Engineer: The target is a bacterial DUF2442 domain-containing protein, possibly just one domain of it: MILHVTDAKHLQDYQIWLKFNDDAEGVVDLSKELWGGMFEPLKDLSLFSQVKLDTELDTIVWPNGADLAPEFLHELLQQSQGTQHV

The starting minibinder has 93 residues: QNIPKSQRMQYVLRKLGRFARGEATGKAYRYIRDAYLKIRRDKSLSEDQKFNKWVKIADKIIEEAKKKDYPKEELERLSEMQRVLREVARALQ

The two are predicted to dock like this:
């Protein structure tokens, strides 16, 4: 099954609540991920807050064209929930 | 495991996502993704036609990017990106 982001909401700062098609859900913090290419401008919160779900890409996108893979976001979520340690 | 024909472009695009942060590779990634969006919407093409057309366009985008005056590091990342595209796409043929 290809992983999909099915819902997303910007909360505050660089935190986004996400839900996936495997029913995982929770908050990820992207503050350490806004480097390189199209991601550096997203440090501007007025741009970052405009994140939205793109239902053709099945992931979050920003107005400048940046997107992140659901697999990456899912990994971040699991790390923040402490379910993937040794 | 077999990926459904309608999901092959999305699967390959996801494998290219790790290149999105680079300067040259990120620009190439965005063009490749935009091509995916246009092709997936084209109701005149079968799923095999969509996949074959998109893979050719994606490969050409990377090849043209490699002709630009980028630092050696960026050219090496573009070559790696192209290798991943070709390997994953071939596996889904």
């Amino acid at each position: 099954m290809i992983l999909h982001v099915t819902d997303a909401k910007h909360l505050q700062d660089y935190q986004i609540w996400l839900k996936f098609n495997d029913d995982a859900e929770g908050v990820v913090d992207l503050s350490k991920e806004l480097w390189g290419g199209m991601f550096e401008p997203l440090k501007d919160l007025s741009l970052f807050s405009q994140v939205k779900l793109d239902t053709e890409l099945d992931t979050i996108v920003w107005p400048n064209g940046a997107d992140l893979a659901p697999e990456f976001l899912h990994e971040l979520l699991q790390q923040s929930q402490g379910t993937q340690h040794v | 495991q077999n990926i459904p024909k309608s999901q092959r472009m999305q699967y390959v695009l996801r494998k290219l996502g790790r290149f999105a942060r680079g300067e040259a590779t990120g620009k190439a990634y965005r063009y490749i993704r935009d091509a995916y969006l246009k092709i997936r919407r084209d109701k005149s093409l079968s799923e095999d036609q969509k996949f074959n057309k998109w893979v050719k366009i994606a490969d050409k985008i990377i090849e043209e990017a490699k002709k630009k005056d980028y630092p050696k590091e960026e050219l090496e990342r573009l070559s790696e990106m192209q290798r991943v595209l070709r390997e994953v796409a071939r596996a889904l043929q």

Where does it sit?

Analyst: Its first two helices lie across a site made mostly of loops. There the target mixes hydrophobic residues, including I2, M38, F39 and L57, with acidic ones such as E56, D58, D67 and E71. All structures and outcomes here are computed, not measured in an assay.

Engineer: If we make E23->Q + R33->T in the binder, do we lose affinity?

Analyst: Yes, predicted affinity falls sharply, and no reliable complex emerges. Both sit in helix 2. E23 has no steady contact, whereas R33 touches target L57, hydrogen-bonds to the G65 backbone and forms a salt bridge with D67. Losing arginine is the likelier cause, though it isn't tested alone.

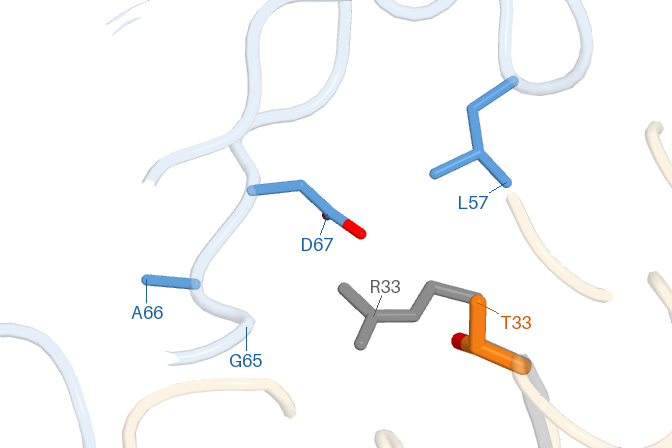
R33->T overlaid on the starting pose, with the old side chain gray, the new one orange and target L57, G65, A66 and D67 blue. In every panel, a dashed line is a polar contact in that particular model; the description keeps to bonds found in a majority of the models.

Engineer: Is the Q7->E + A20->Q mutant predicted to bind more strongly?

Analyst: Yes, it appears to bind far more strongly and becomes the running best. In the binder's opening loop, E7 adds contact with target M1 and hydrogen bonds to H4 and the I2 backbone. In helix 1, A20 only grazes target F39, while the longer Q20 lies against M38 and F39 and hydrogen-bonds to D67. Either mutation could supply the gain.

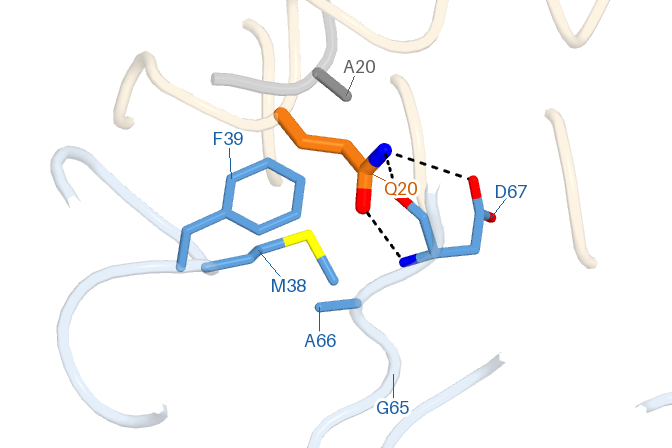
A20->Q with target M38, F39, G65, A66 and D67.

Engineer: Is G26->A likely to harm binding?

Analyst: No, it is predicted to help, and it joins the running best. Glycine in helix 2 hardly reaches target M38, while alanine's methyl group rests against it. That hydrophobic contact, perhaps with alanine's preference for helices, plausibly explains the improvement.

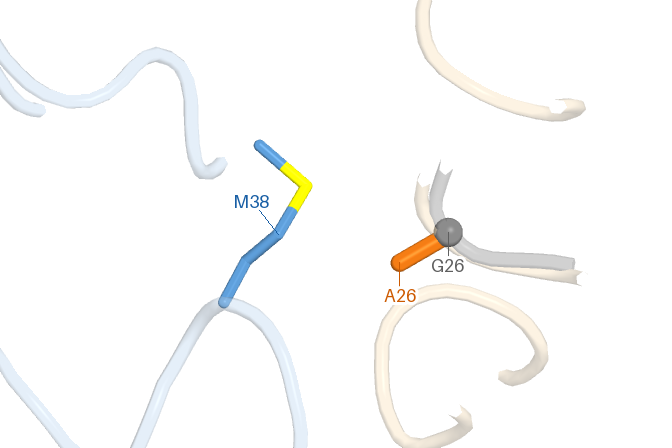
G26->A with target M38.

Engineer: If E7->K + L13->Y + R40->Y were built, would it beat the running best?

Analyst: Probably not; it is expected to fall short. Binder K7 gains a salt bridge to target D58, and binder Y13 a hydrogen bond to target D67. But E7's hydrogen bonds disappear, as does R40's salt bridge to target E56, and these losses may outweigh the additions.

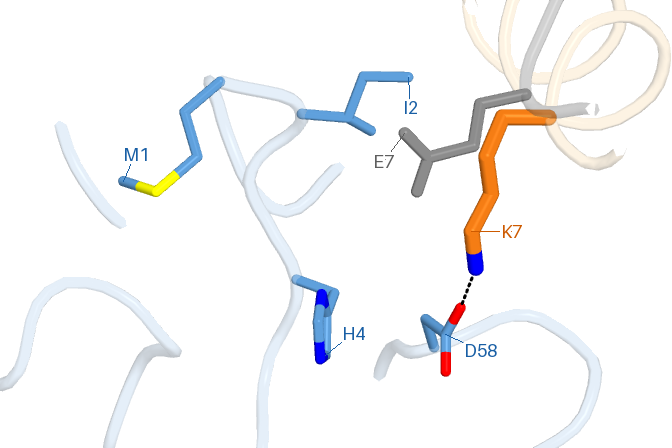
E7->K with target M1, I2, H4 and D58.

Engineer: Will R14->E let the binder engage more strongly?

Analyst: No, far less strongly by prediction, with no dependable binding arrangement. From helix 1, R14 touches target I2, A69 and P70, hydrogen-bonds to the L3 backbone and pairs with E71. Glutamate probably turns that charge attraction into repulsion.

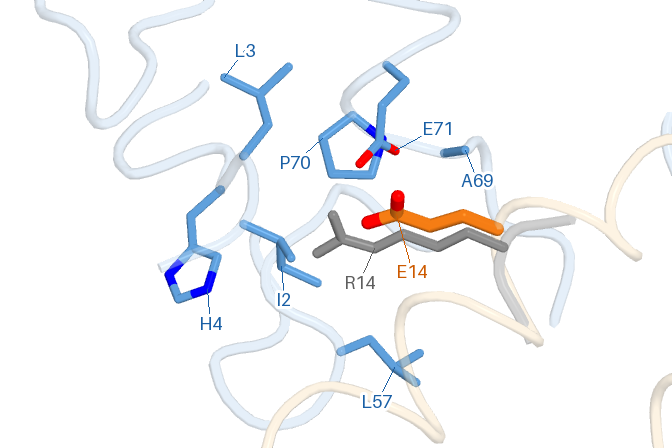
R14->E overlaid on the running best's pose, with target L3, P70 and E71.

Engineer: Does R14->H + G17->N + R30->L still hold the target as well?

Analyst: Yes, and even better in the prediction, so all three carry forward. H14 replaces the salt bridge to target E71 with a hydrogen bond. Where glycine has no steady contact, N17 hydrogen-bonds to target D67 and meets L68 and A69. L30 keeps helix 2 against target M38, a natural partner for leucine. N17 adds the most new contact, but its contribution isn't isolated.

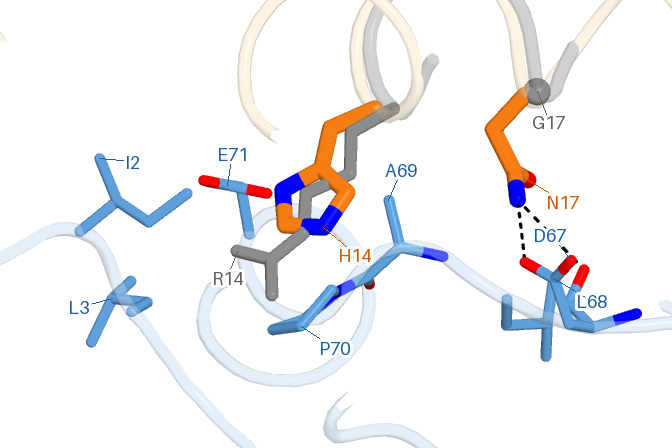
R14->H + G17->N with target D67, L68, A69, P70 and E71.

Engineer: If we make Q10->G + R33->E, do we lose affinity?

Analyst: Yes, predicted affinity falls steeply, and the binder cannot be placed with confidence. Glycine removes Q10's hydrogen bonds to target D58 and the L57 backbone, and may loosen helix 1. E33 would put a negative charge beside target D67. Both mutants lacking R33 fare badly, although each carries a second mutation.

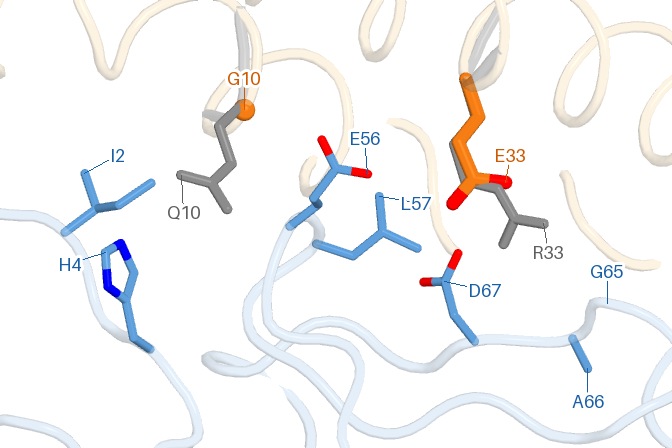
Q10->G + R33->E overlaid on the running best's pose, with target I2, L57, G65 and D67.

Engineer: Is R40->E + R41->K predicted to bind more strongly?

Analyst: No, it appears comparable, so the running best stays. In helix 2, E40 loses contact with target E56, while K41 maintains a salt bridge to it. One positive partner may be enough there.

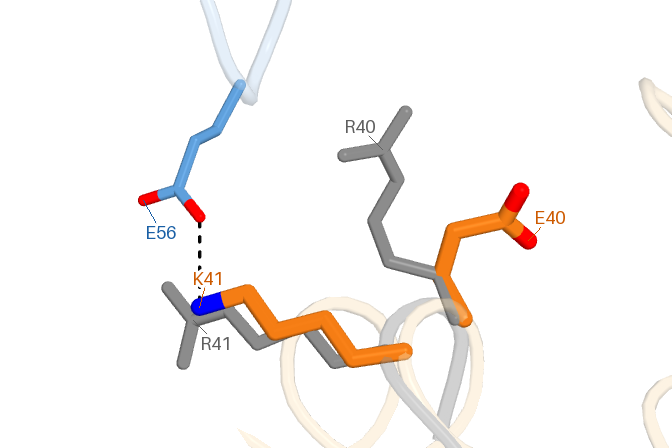
R40->E + R41->K with target E56.

Engineer: Is Q10->R + R41->Y likely to harm binding?

Analyst: Yes, it is predicted to be harmful. R10 trades glutamine's hydrogen bonds with target L57 and D58 for one with H4, and Y41 cannot form a salt bridge with target E56. Either could matter. Even beside an acidic residue, an added arginine need not pair with it.

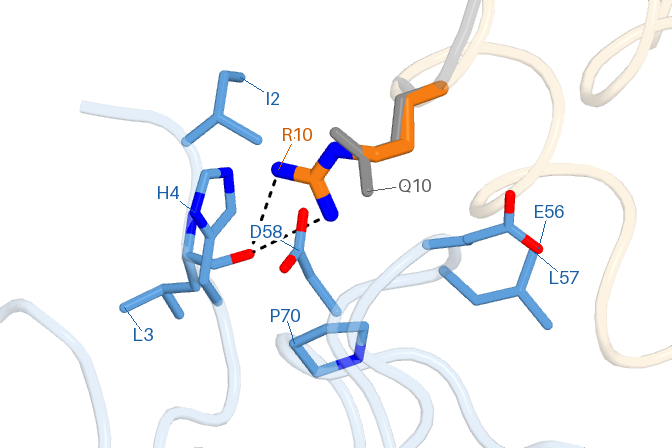
Q10->R with target I2, H4, L57 and D58.

Engineer: If I3->F + R21->F were built, would it beat the running best?

Analyst: Probably not; its modelled binding is weaker. In the opening loop, F3 gives up isoleucine's contact with target I2. In helix 1, F21 still meets target W35 and F39, but its ring cannot replace arginine's hydrogen bonds to the target backbone at E33 and W35. Both losses may contribute.

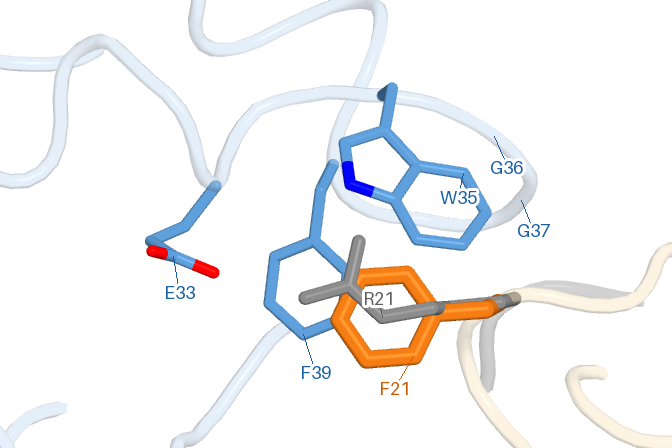
R21->F with target E33, W35, G37 and F39.

Engineer: Will H14->Q + R40->K + R90->K let the binder engage more strongly?

Analyst: No, about as strongly, by prediction. Q14 retains only target P70, but binder K15 picks up a salt bridge to target E71, possibly compensating. K40 merely brushes target E56, and position 90, in helix 4, has no steady contact either way.

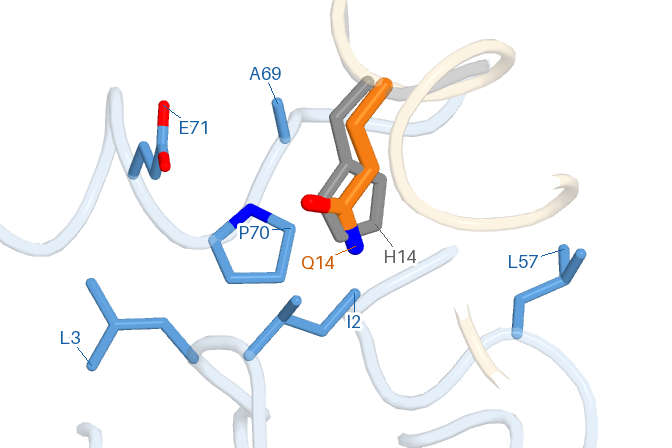
H14->Q with target A69, P70 and E71.

Engineer: Does Q10->L + A26->E + L37->A still hold on as well?

Analyst: No, it is predicted to hold on less well. L10 touches glutamine's target neighbours but cannot make its hydrogen bonds, and the small A37 no longer reaches target L57. E26 stays against target M38 and adds a hydrogen bond to its backbone. No single cause is isolated, though every mutant replacing Q10 does worse.

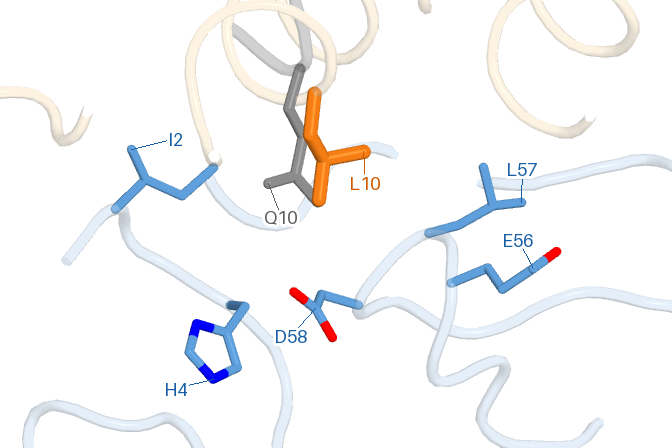
Q10->L with target I2, L57 and D58.

Engineer: If we make P4->I + L30->M, do we lose affinity?

Analyst: No, predicted affinity is kept, without a gain. Loop position 4 has only a glancing contact with target M1 to lose. M30 rests on target M38 as leucine does, suggesting either hydrophobic side chain serves.

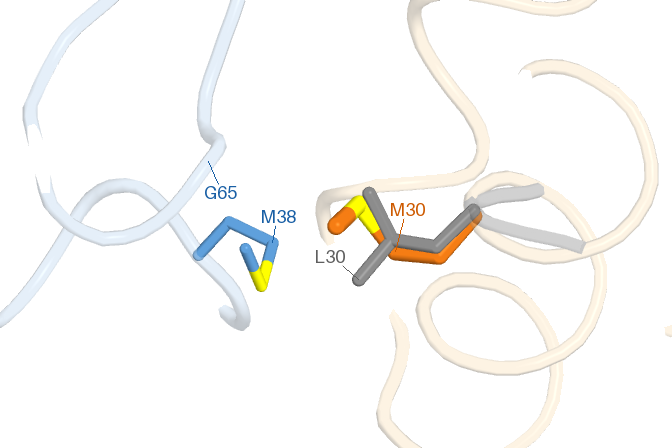
L30->M with target M38 and G65.

Engineer: Is P4->L + L37->K predicted to bind more strongly?

Analyst: No, it appears comparable. L4 makes no steady contact. K37 preserves the packing against target E56 and L57, presumably through its long carbon chain, and adds a salt bridge to D54. The contacts don't explain why that brings no net gain.

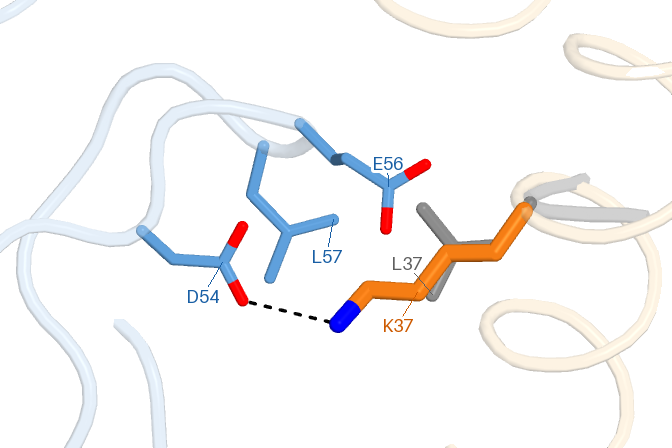
L37->K with target D54, E56 and L57.

Engineer: Is Q20->M likely to harm binding?

Analyst: No, it is expected to be neutral. M20 loses the hydrogen bond to target D67's backbone but lies against M38, F39, A66 and D67, and keeps the backbone-to-backbone bond with M38. Filling this space may matter more than glutamine's polar tip.

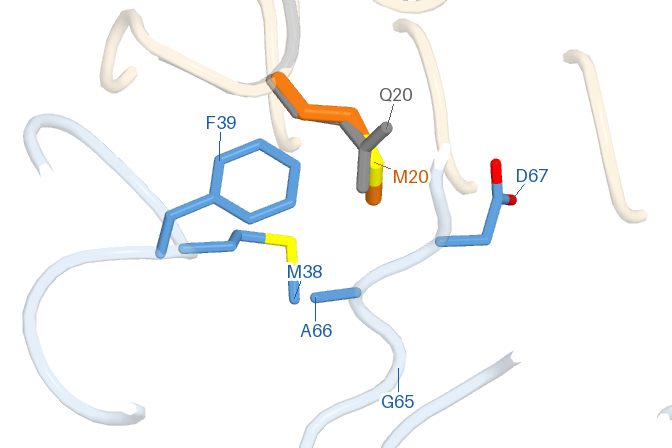
Q20->M with target M38, F39, A66 and D67.

Engineer: If Q20->K + R41->K were built, would it beat the running best?

Analyst: Probably not; it is predicted to fall short. K20 touches target F39 and L68 but loses M38 and D67, and binder A26 also parts from target M38. K41 keeps its salt bridge, so the likelier problem is lysine's charge beside a hydrophobic patch at position 20.

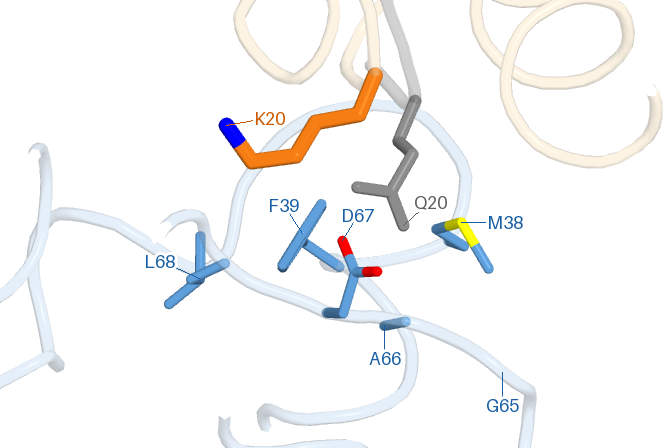
Q20->K with target M38, F39, D67 and L68.

Engineer: Will R41->K alone let the binder engage more strongly?

Analyst: No, about as strongly in the prediction. K41 still pairs with target E56, although binder R40 loses its own salt bridge. This points to Q20->K as the source of the previous mutant's decline.

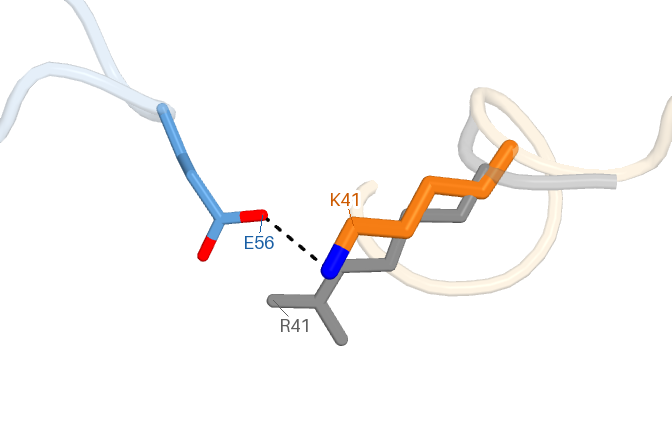
R41->K with target E56.

Engineer: Does the Q20->L mutant still hold on as well?

Analyst: Yes, just as well, as modelled. Leucine gives up glutamine's side-chain hydrogen bond but meets target M38, F39 and D67, preserving the backbone bond to M38. Like methionine, it suggests that an uncharged side chain of about this size suffices.

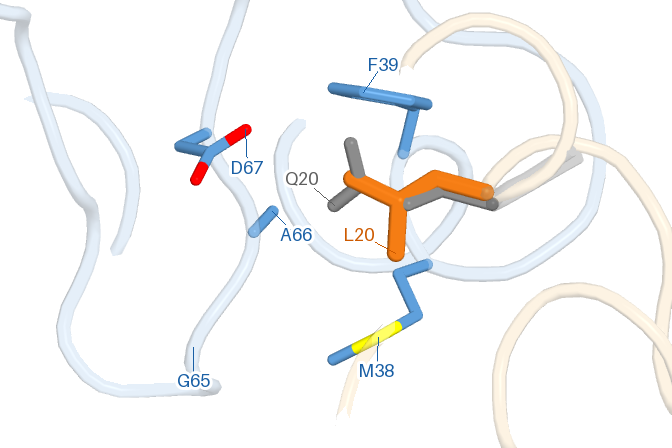
Q20->L with target M38, F39 and D67.

Engineer: Which design is best overall?

Analyst: The one carrying Q7->E + R14->H + G17->N + A20->Q + G26->A + R30->L, predicted to bind far better than the start, with a confidently modelled interface: QNIPKSERMQYVLHKLNRFQRGEATAKAYLYIRDAYLKIRRDKSLSEDQKFNKWVKIADKIIEEAKKKDYPKEELERLSEMQRVLREVARALQ

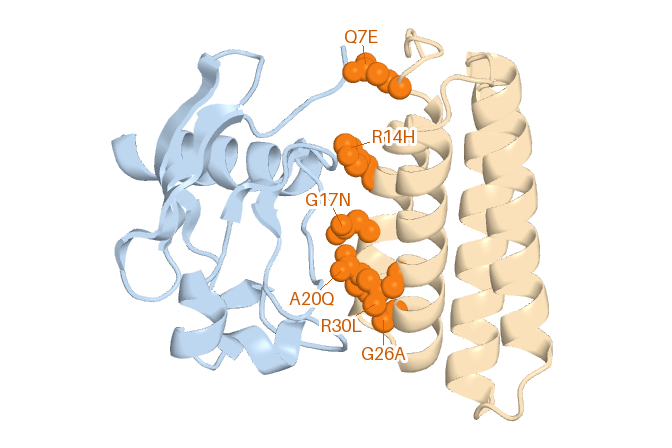
The final complex, with the target pale blue, the binder pale orange and side chains that differ from the start as orange spheres.

Engineer: What does this target want from a binder?

Analyst: The predictions favor hydrogen bonds to its exposed backbone and acidic side chains, combined with packing around target M38 and F39. On the binder, that means R33 and N17 facing target D67, Q10 facing target L57 and D58, and E7 near the target's N-terminus. Binder H14 suits target E71, and binder R21 suits the backbone near target W35. Most of these preferences are inferred from combined mutations.

For packing, they favor glutamine, methionine or leucine at binder position 20, alanine at 26, and leucine or methionine at 30. Leucine or lysine serves at 37 and arginine or lysine at 41, while 4 and 40 look tolerant.

They argue against glutamate at 14 and lysine at 20 and, less directly, against replacing Q10, R21 or R33. Despite the site's acidity, extra positive charge brings no dependable predicted gain; each side chain apparently has to fit its immediate neighbours.